Interviewer: What surface does this minibinder cover?

Designer: It covers part of a MarR family transcriptional regulator: a helix bearing both hydrophobic and charged side chains, the loop and strand that follow, and the end of another helix nearby. All the structures and binding effects here come from computation, not measurement.

Interviewer: The target sequence is: MKALIGVMNEELIRKRILAIAKGEYKPQPDEPRVWFTSMIALAQVLSENNIDLLRMMDEQKPETMTELADLSGRKLSNLSATLKTLNRHGFVRLEKNGKNVKPIALFTDFEIKIEQDITERIMKACSKGNKAA

The 94-residue binder starts as: HETIDEAYERVAKQAEDLADRIRSSPEPVSPEQIKELDEIFKEFEEVKAKARKRGKGEGGAEKVKDAIALIAEALDAKIYSGLFNVEELIAAVQ

Backbone model:
């Protein structure tokens, strides 16, 4: 499954957030659902090692954090921190199965969009926020 | 008295905590959360203004910017799940 990632500076992200809350902008289905403020910020989260981890999770489908630690050769504490970060960005879902947590990769392939088209949609929505009444 | 770096760190933590609460809750986004969001944006601008007045760049601001992106992701997830009621939230941004 492919994640659609947007890279957009913080000022524009804030403008989008406020336009949504004011009812001036509605996110379109074709827009990224994962956002980073820079390519550097993106690379710190979506490293080669973390992509490998996501693909291992999808291929091996571990039932528990301990199983994933064993499969990946990682310490459980380091793995837990990594999965928290990935979960915050919507790359991983953590399902409770009784006493255990099953880590589930939501994406194994990634498309990065740095597009003026999305910027233009936001700016047009804010322009049209001027009321006719 | 809070330093510029301490102020950035405080605002970043507020934004991260808000994003986590929005994402992890089964409830719709609340007007209180939208007001909290607006306060975070105002505080970020205040810290940046203070940093500029002292001749500092935005070196400490990156955690705040990252956290604002997390808020956008959490809001998008709520919108696509039908847990974002614009009529109830408009007053909070005024």
């Amino acid at each position: 499954m492919k994640a659609l990632i947007g890279v957009m500076n913080e000022e524009l992200i804030r403008k989008r957030i406020l336009a949504i809350a004011k009812g001036e902008y509605k996110p379109q289905p074709d827009e990224p659902r994962v956002w980073f403020t820079s390519m550097i910020a993106l690379a710190q989260v979506l490293s080669e090692n973390n992509i490998d981890l996501l693909r291992m999770m999808d291929e091996q489908k571990p039932e528990t954090m301990t199983e994933l630690a064993d499969l990946s050769g990682r310490k459980l504490s380091n793995l837990s921190a990594t999965l928290k970060t990935l979960n915050r960005h919507g790359f991983v879902r953590l399902e409770k199965n009784g006493k255990n947590v099953k880590p589930i990769a939501l994406f194994t392939d990634f498309e990065i969009k740095i597009e003026q088209d999305i910027t233009e949609r936001i700016m047009k929505a804010c322009s049209k926020g001027n009321k006719a009444a | 008295h809070e330093t510029i770096d301490e102020a950035y760190e405080r605002v970043a933590k507020q934004a991260e905590d808000l994003a986590d609460r929005i994402r992890s809750s089964p409830e719709p986004v609340s007007p209180e959360q939208i007001k909290e969001l607006d306060e975070i944006f105002k505080e970020f601008e205040e810290v940046k203004a203070k940093a500029r007045k002292r001749g500092k760049g935005e070196g400490g601001a990156e955690k705040v910017k990252d956290a604002i992106a997390l808020i956008a992701e959490a809001l998008d997830a709520k919108i696509y799940s039908g847990l974002f009621n614009v009529e109830e939230l408009i007053a909070a941004v005024q």

What does F44M do, in the binder's second helix?

Designer: It ranks lower than the start, which remains our baseline, the best design so far. Methionine lies against the target's Glu10 just as phenylalanine does, so the contacts don't explain the drop.

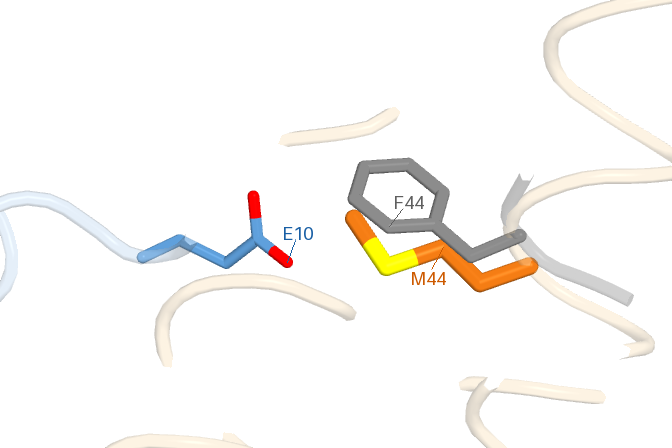
F44M beside target Glu10, with the old side chain gray, the new one orange and the target blue. Only one of the repeated predictions is pictured each time, with dashes for its possible hydrogen bonds; a bond that most other predictions lack is treated as absent in the text.

Interviewer: And Y80G, in the third helix?

Designer: Predicted affinity falls. Tyrosine rests against target Arg33, which glycine hardly reaches. Losing that packing probably matters, and glycine also tends to destabilize helices.

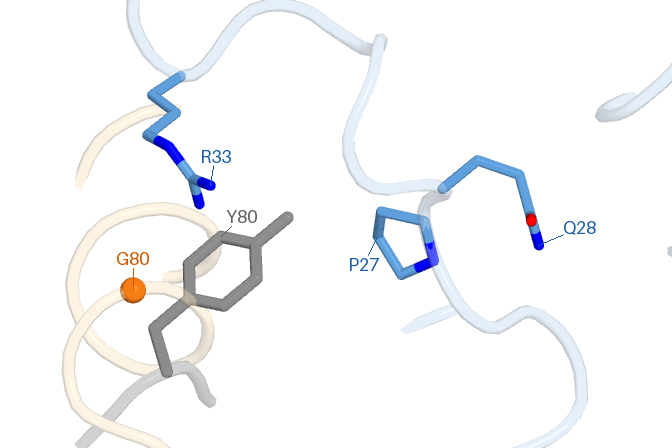
Y80G with target Pro27, Gln28 and Arg33.

Interviewer: What about F41Q, in the second helix?

Designer: It ranks far worse. Phenylalanine covers Arg14, Ile17 and Leu18 on the target helix. The variant can't be placed reliably, so its contacts are unknown, but a flexible polar amide seems a poor substitute for a ring on this largely hydrophobic patch.

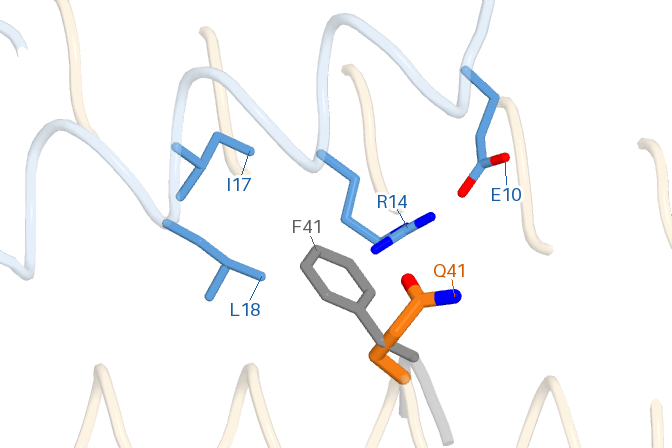
F41Q with target Glu10, Arg14, Ile17 and Leu18.

Interviewer: How does E73S fare, in the third helix?

Designer: Predicted affinity rises sharply, making this the baseline. Glutamate presses against target Val34, Trp35 and His89, with hydrogen bonds to His89 and the Trp35 backbone. Serine keeps just the backbone bond, while binder Glu16 and Asp20 settle against target Arg88, Glu16 adding a salt bridge. The smaller residue may let the binder seat more comfortably.

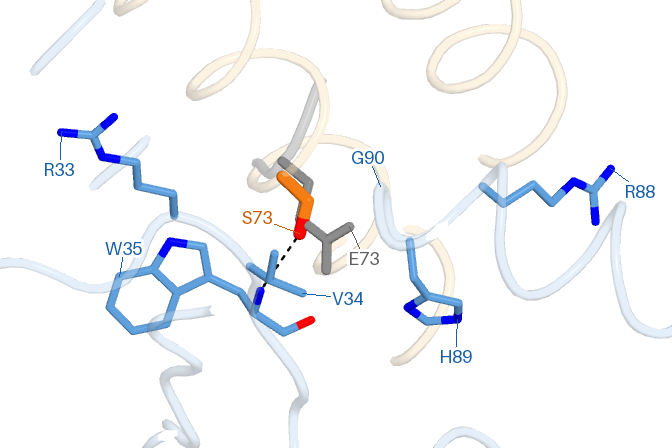
E73S with target Val34, Trp35, Arg88 and His89.

Interviewer: Suppose the neighboring replacements A72T and S73Y come together.

Designer: The pair ranks far lower. Threonine keeps alanine's contacts with target Ile17 and Trp35, adding Ile13 and a hydrogen bond to Arg16. Tyrosine trades serine's backbone bond for contact with target Val34, His89 and Gly90, and the binder's first helix loses some hold on target Arg88. Crowding is plausible, though neither replacement can be blamed alone.

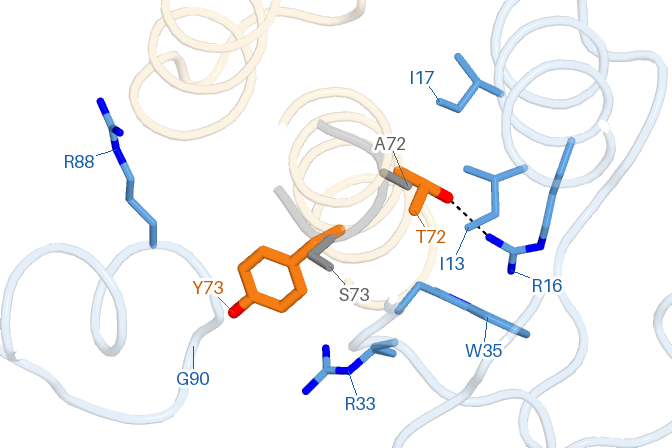
A72T and S73Y with target Ile13, Arg16, Ile17, Trp35 and Gly90.

Interviewer: What happens with D66I, earlier in that third helix?

Designer: The rank is about the same, so aspartate stays. Its hydrogen bond to target Thr37 gives way to a glancing contact from isoleucine, suggesting that the bond is dispensable.

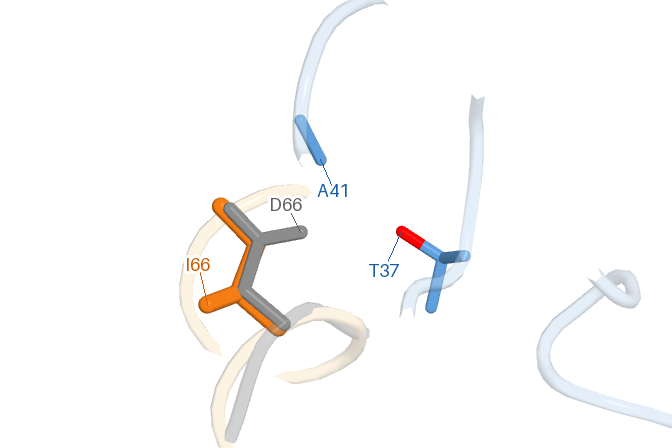
D66I with target Thr37 and Ala41.

Interviewer: And E16R, a charge reversal in the first helix?

Designer: Predicted affinity holds steady, and the baseline stands. Glutamate forms a salt bridge with target Arg88, whereas arginine puts like charges together. Perhaps water screens this pairing enough that it counts for little.

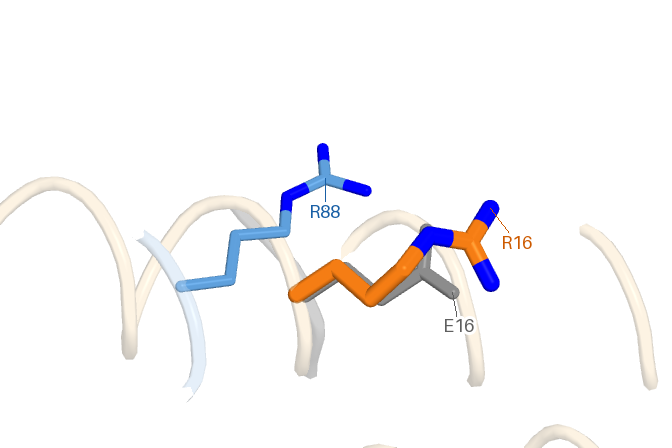
E16R beside target Arg88.

Interviewer: What does D76F do, in the third helix?

Designer: It ranks worse. Aspartate makes a salt bridge to target Arg16, lies against Arg33 and hydrogen-bonds to Trp35. Phenylalanine instead meets target Pro27, Glu31, Pro32 and Arg33, and the binder shifts. The new packing apparently can't repay the lost polar bonds.

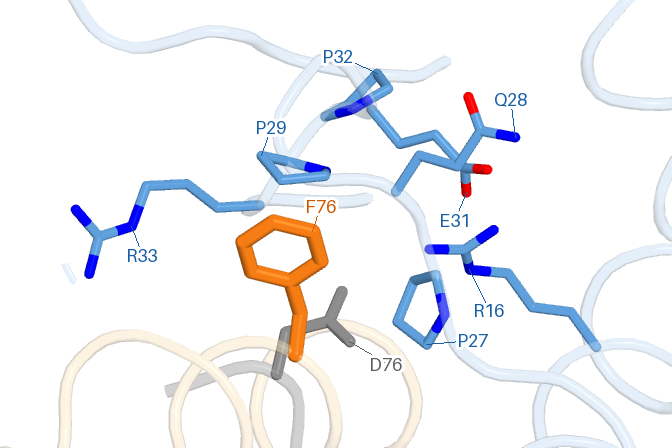
D76F with target Arg16, Pro27, Glu31, Pro32 and Arg33.

Interviewer: How about I68L, in the same helix?

Designer: Predicted affinity falls steeply. Isoleucine fits against target Glu10 and Arg14, while leucine only grazes Glu10, Ile13 and Ile17. These side chains are isomers, so the likely issue is shape: isoleucine branches closer to the backbone.

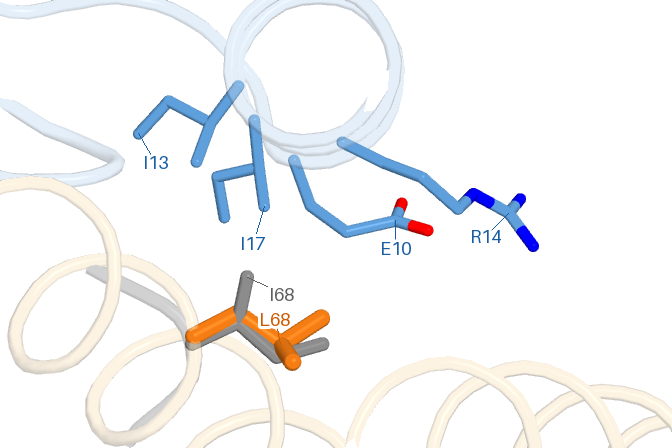
I68L with target Glu10, Ile13, Arg14 and Ile17.

Interviewer: And I68E?

Designer: This step ranks lower than the baseline. Glutamate still touches target Glu10, but brings a negative charge beside it and loses the contact with Arg14. Since leucine costs more, hydrophobicity alone doesn't seem to explain the preference for isoleucine.

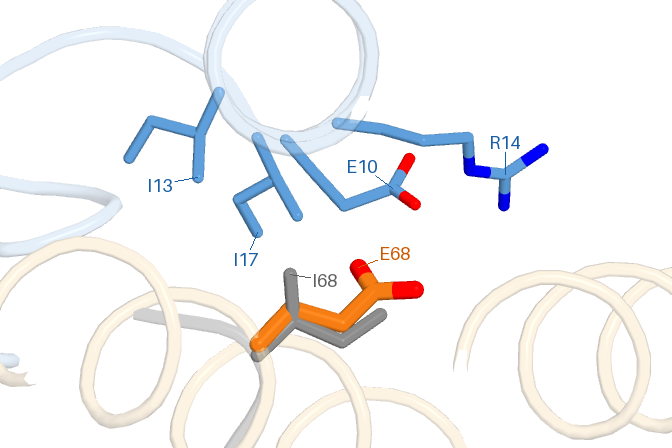
I68E with target Glu10, Ile13, Arg14 and Ile17.

Interviewer: What comes of R23S, in the first helix?

Designer: The rank hardly moves, and arginine is retained. It lies along target Arg88 and hydrogen-bonds to that residue's backbone, whereas serine makes no lasting contact. Those interactions appear to contribute little.

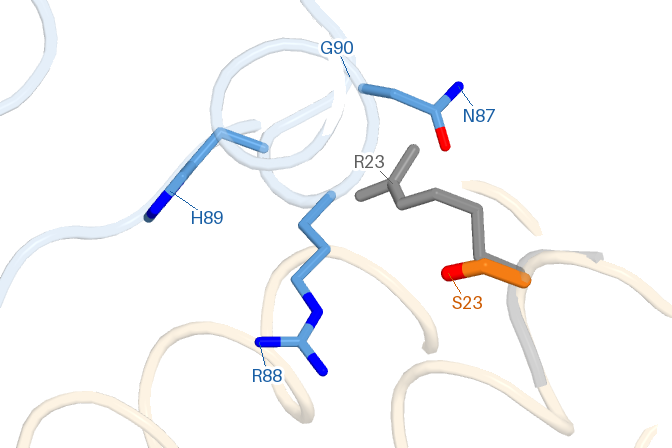
R23S with target Asn87, Arg88, His89 and Gly90.

Interviewer: In the fourth helix, what does I90K do?

Designer: It ranks higher and joins the baseline. Both isoleucine and lysine rest against target Lys22, so the contacts offer no clear reason. Lysine might suit a partly exposed position, with its carbon chain against the target and its charge in water.

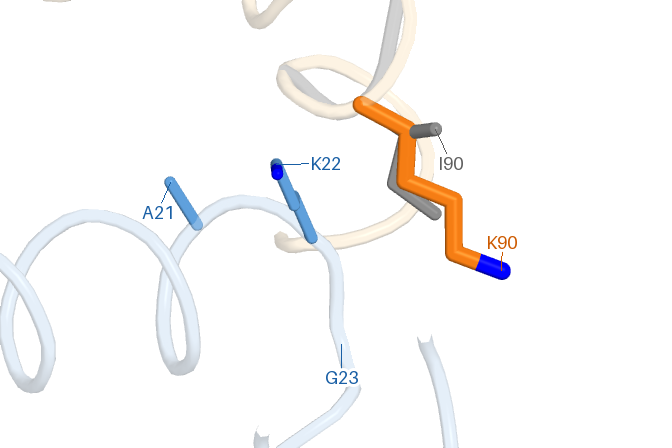
I90K with target Ala21, Lys22 and Gly23.

Interviewer: What about E62H with D76E, both in the third helix?

Designer: Predicted affinity is essentially unchanged, and neither is kept. Histidine gives up a faint contact with target Thr37. Glutamate at 76 preserves the salt bridge to target Arg16, the contact with Arg33 and the hydrogen bond to Trp35, suggesting that either acid can serve.

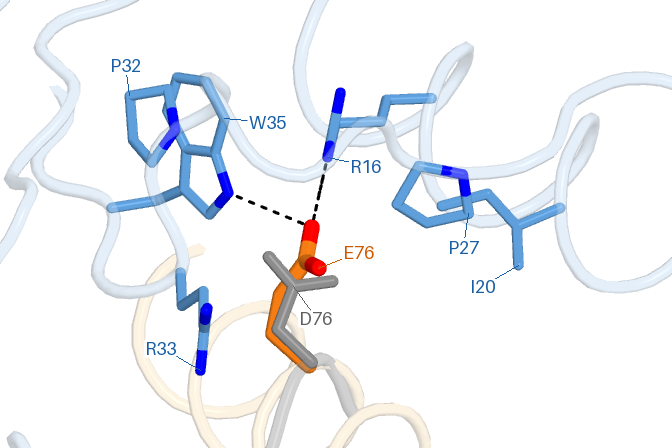
D76E with target Arg16, Arg33 and Trp35.

Interviewer: How does S73W compare?

Designer: It ranks much worse. Tryptophan spreads over target Arg33, Val34, His89 and Gly90 but lacks serine's bond to the Trp35 backbone. Binder Asp20, Arg23 and Ala69 also lose interactions, as though the large ring props the surfaces apart.

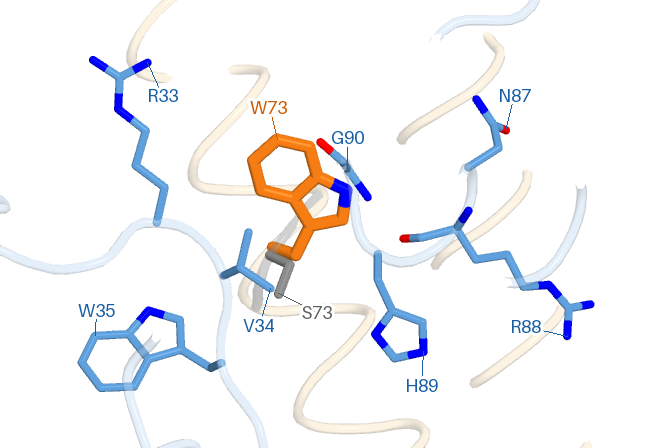
S73W with target Arg33, Val34, Trp35, His89 and Gly90.

Interviewer: And D76W?

Designer: There is a large fall in predicted affinity. Tryptophan leans on target Pro27 and Arg33, without aspartate's bonds to Arg16 and Trp35. As with phenylalanine, aromatic bulk seems unable to stand in for a carboxylate.

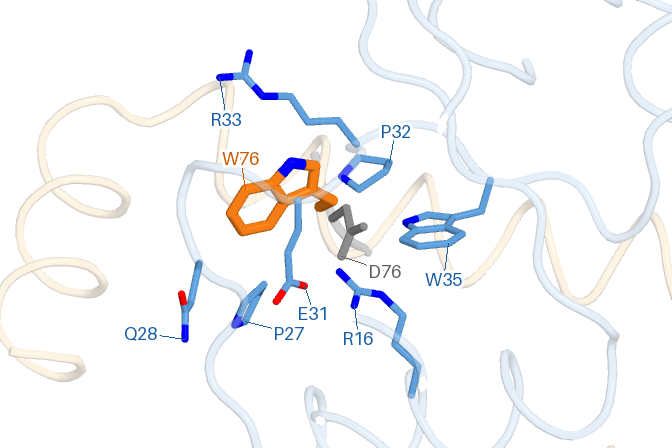
D76W with target Arg16, Pro27, Arg33 and Trp35.

Interviewer: Take D38L in the second helix, with L70V in the third.

Designer: Together they rank better, and both enter the baseline. Position 38 only brushes target Leu18 before and after, and valine meets target Arg88 and His89 as leucine does. Removing a charge near a hydrophobic patch could help, as could trimming position 70, but the contacts don't settle it and this step can't divide the credit.

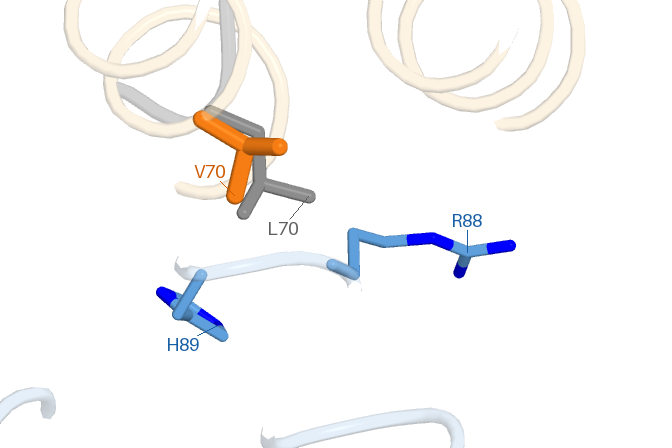
L70V with target Arg88 and His89.

Interviewer: What follows from E45Q, in the second helix, plus S73A?

Designer: That combination ranks lower. Glutamine loses glutamate's salt bridge to target Arg14, and alanine has no hydroxyl to bond with the target's Trp35 backbone. Either loss, or both, could be responsible.

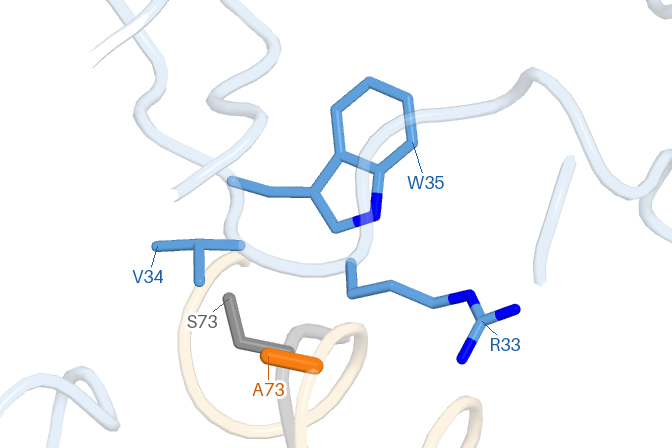
S73A with target Arg33, Val34 and Trp35.

Interviewer: And F41H with D66F?

Designer: They rank about level with the baseline and aren't carried forward. Histidine keeps a ring against target Arg14 and adds a hydrogen bond to it, but loses Leu18. Phenylalanine at 66 exchanges the bond to target Thr37 for contact with Phe36, Ala41, Val45 and His89. Both replacements may be neutral, or one may offset the other.

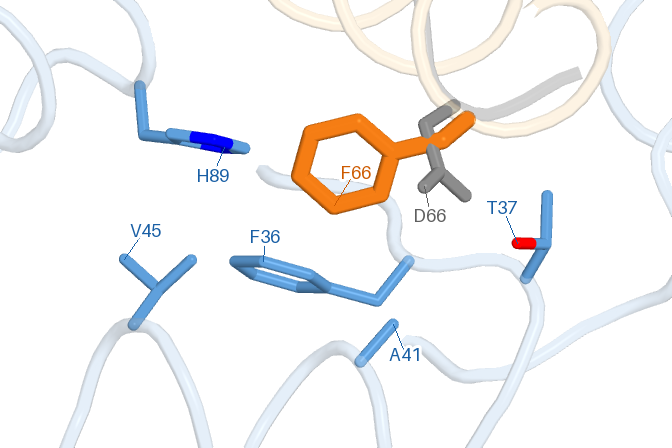
D66F with target Phe36, Thr37, Ala41, Val45 and His89.

Interviewer: What does L38V do?

Designer: Predicted affinity stays about where it is, so leucine remains. Either side chain only skims target Leu18, which may be why their difference matters so little.

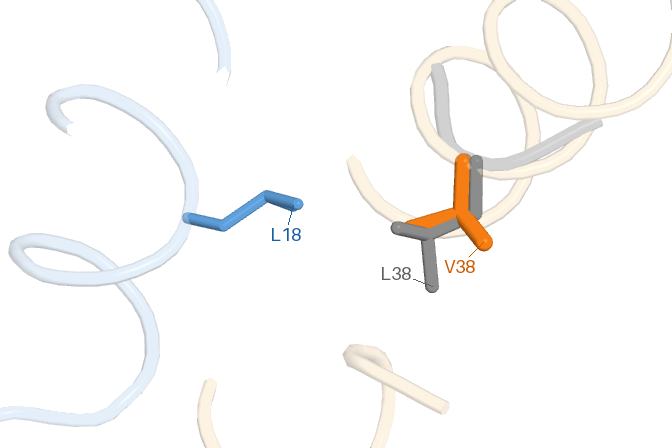
L38V beside target Leu18.

Interviewer: Which design is best overall?

Designer: The one carrying D38L, L70V, E73S and I90K. It ranks far higher than the start, and its interface is predicted with confidence.

Its sequence is: HETIDEAYERVAKQAEDLADRIRSSPEPVSPEQIKELLEIFKEFEEVKAKARKRGKGEGGAEKVKDAIAVIASALDAKIYSGLFNVEELKAAVQ

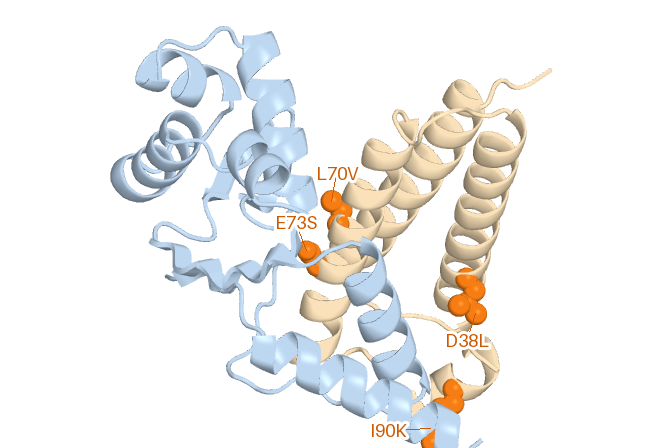
The final complex, with the target pale blue, the binder pale orange and side chains that differ from the start as orange spheres.

Interviewer: So what does this target want from a binder?

Designer: The predictions favor closely fitted hydrophobic side chains along the target helix from Glu10 to Leu18. On the binder, that means Phe41, Phe44 and Ile68. Glutamine at 41 and leucine at 68 are especially costly, and methionine at 44 and glutamate at 68 are also disfavored.

Along the target's strand and loop, they favor a small hydrogen-bonding serine at binder position 73 for the backbone of target Trp35, an acid at 76 for target Arg16 and Trp35, and tyrosine over glycine at 80 against target Arg33. Large aromatics at 73 or 76 are best avoided, since every variant carrying one ranks lower despite its new contacts.

Elsewhere on the binder, the predictions prefer Lys90, and Val70 paired with leucine or valine at 38. Positions 16, 23 and 66 look more forgiving, as each can lose its polar bond with little change in predicted affinity.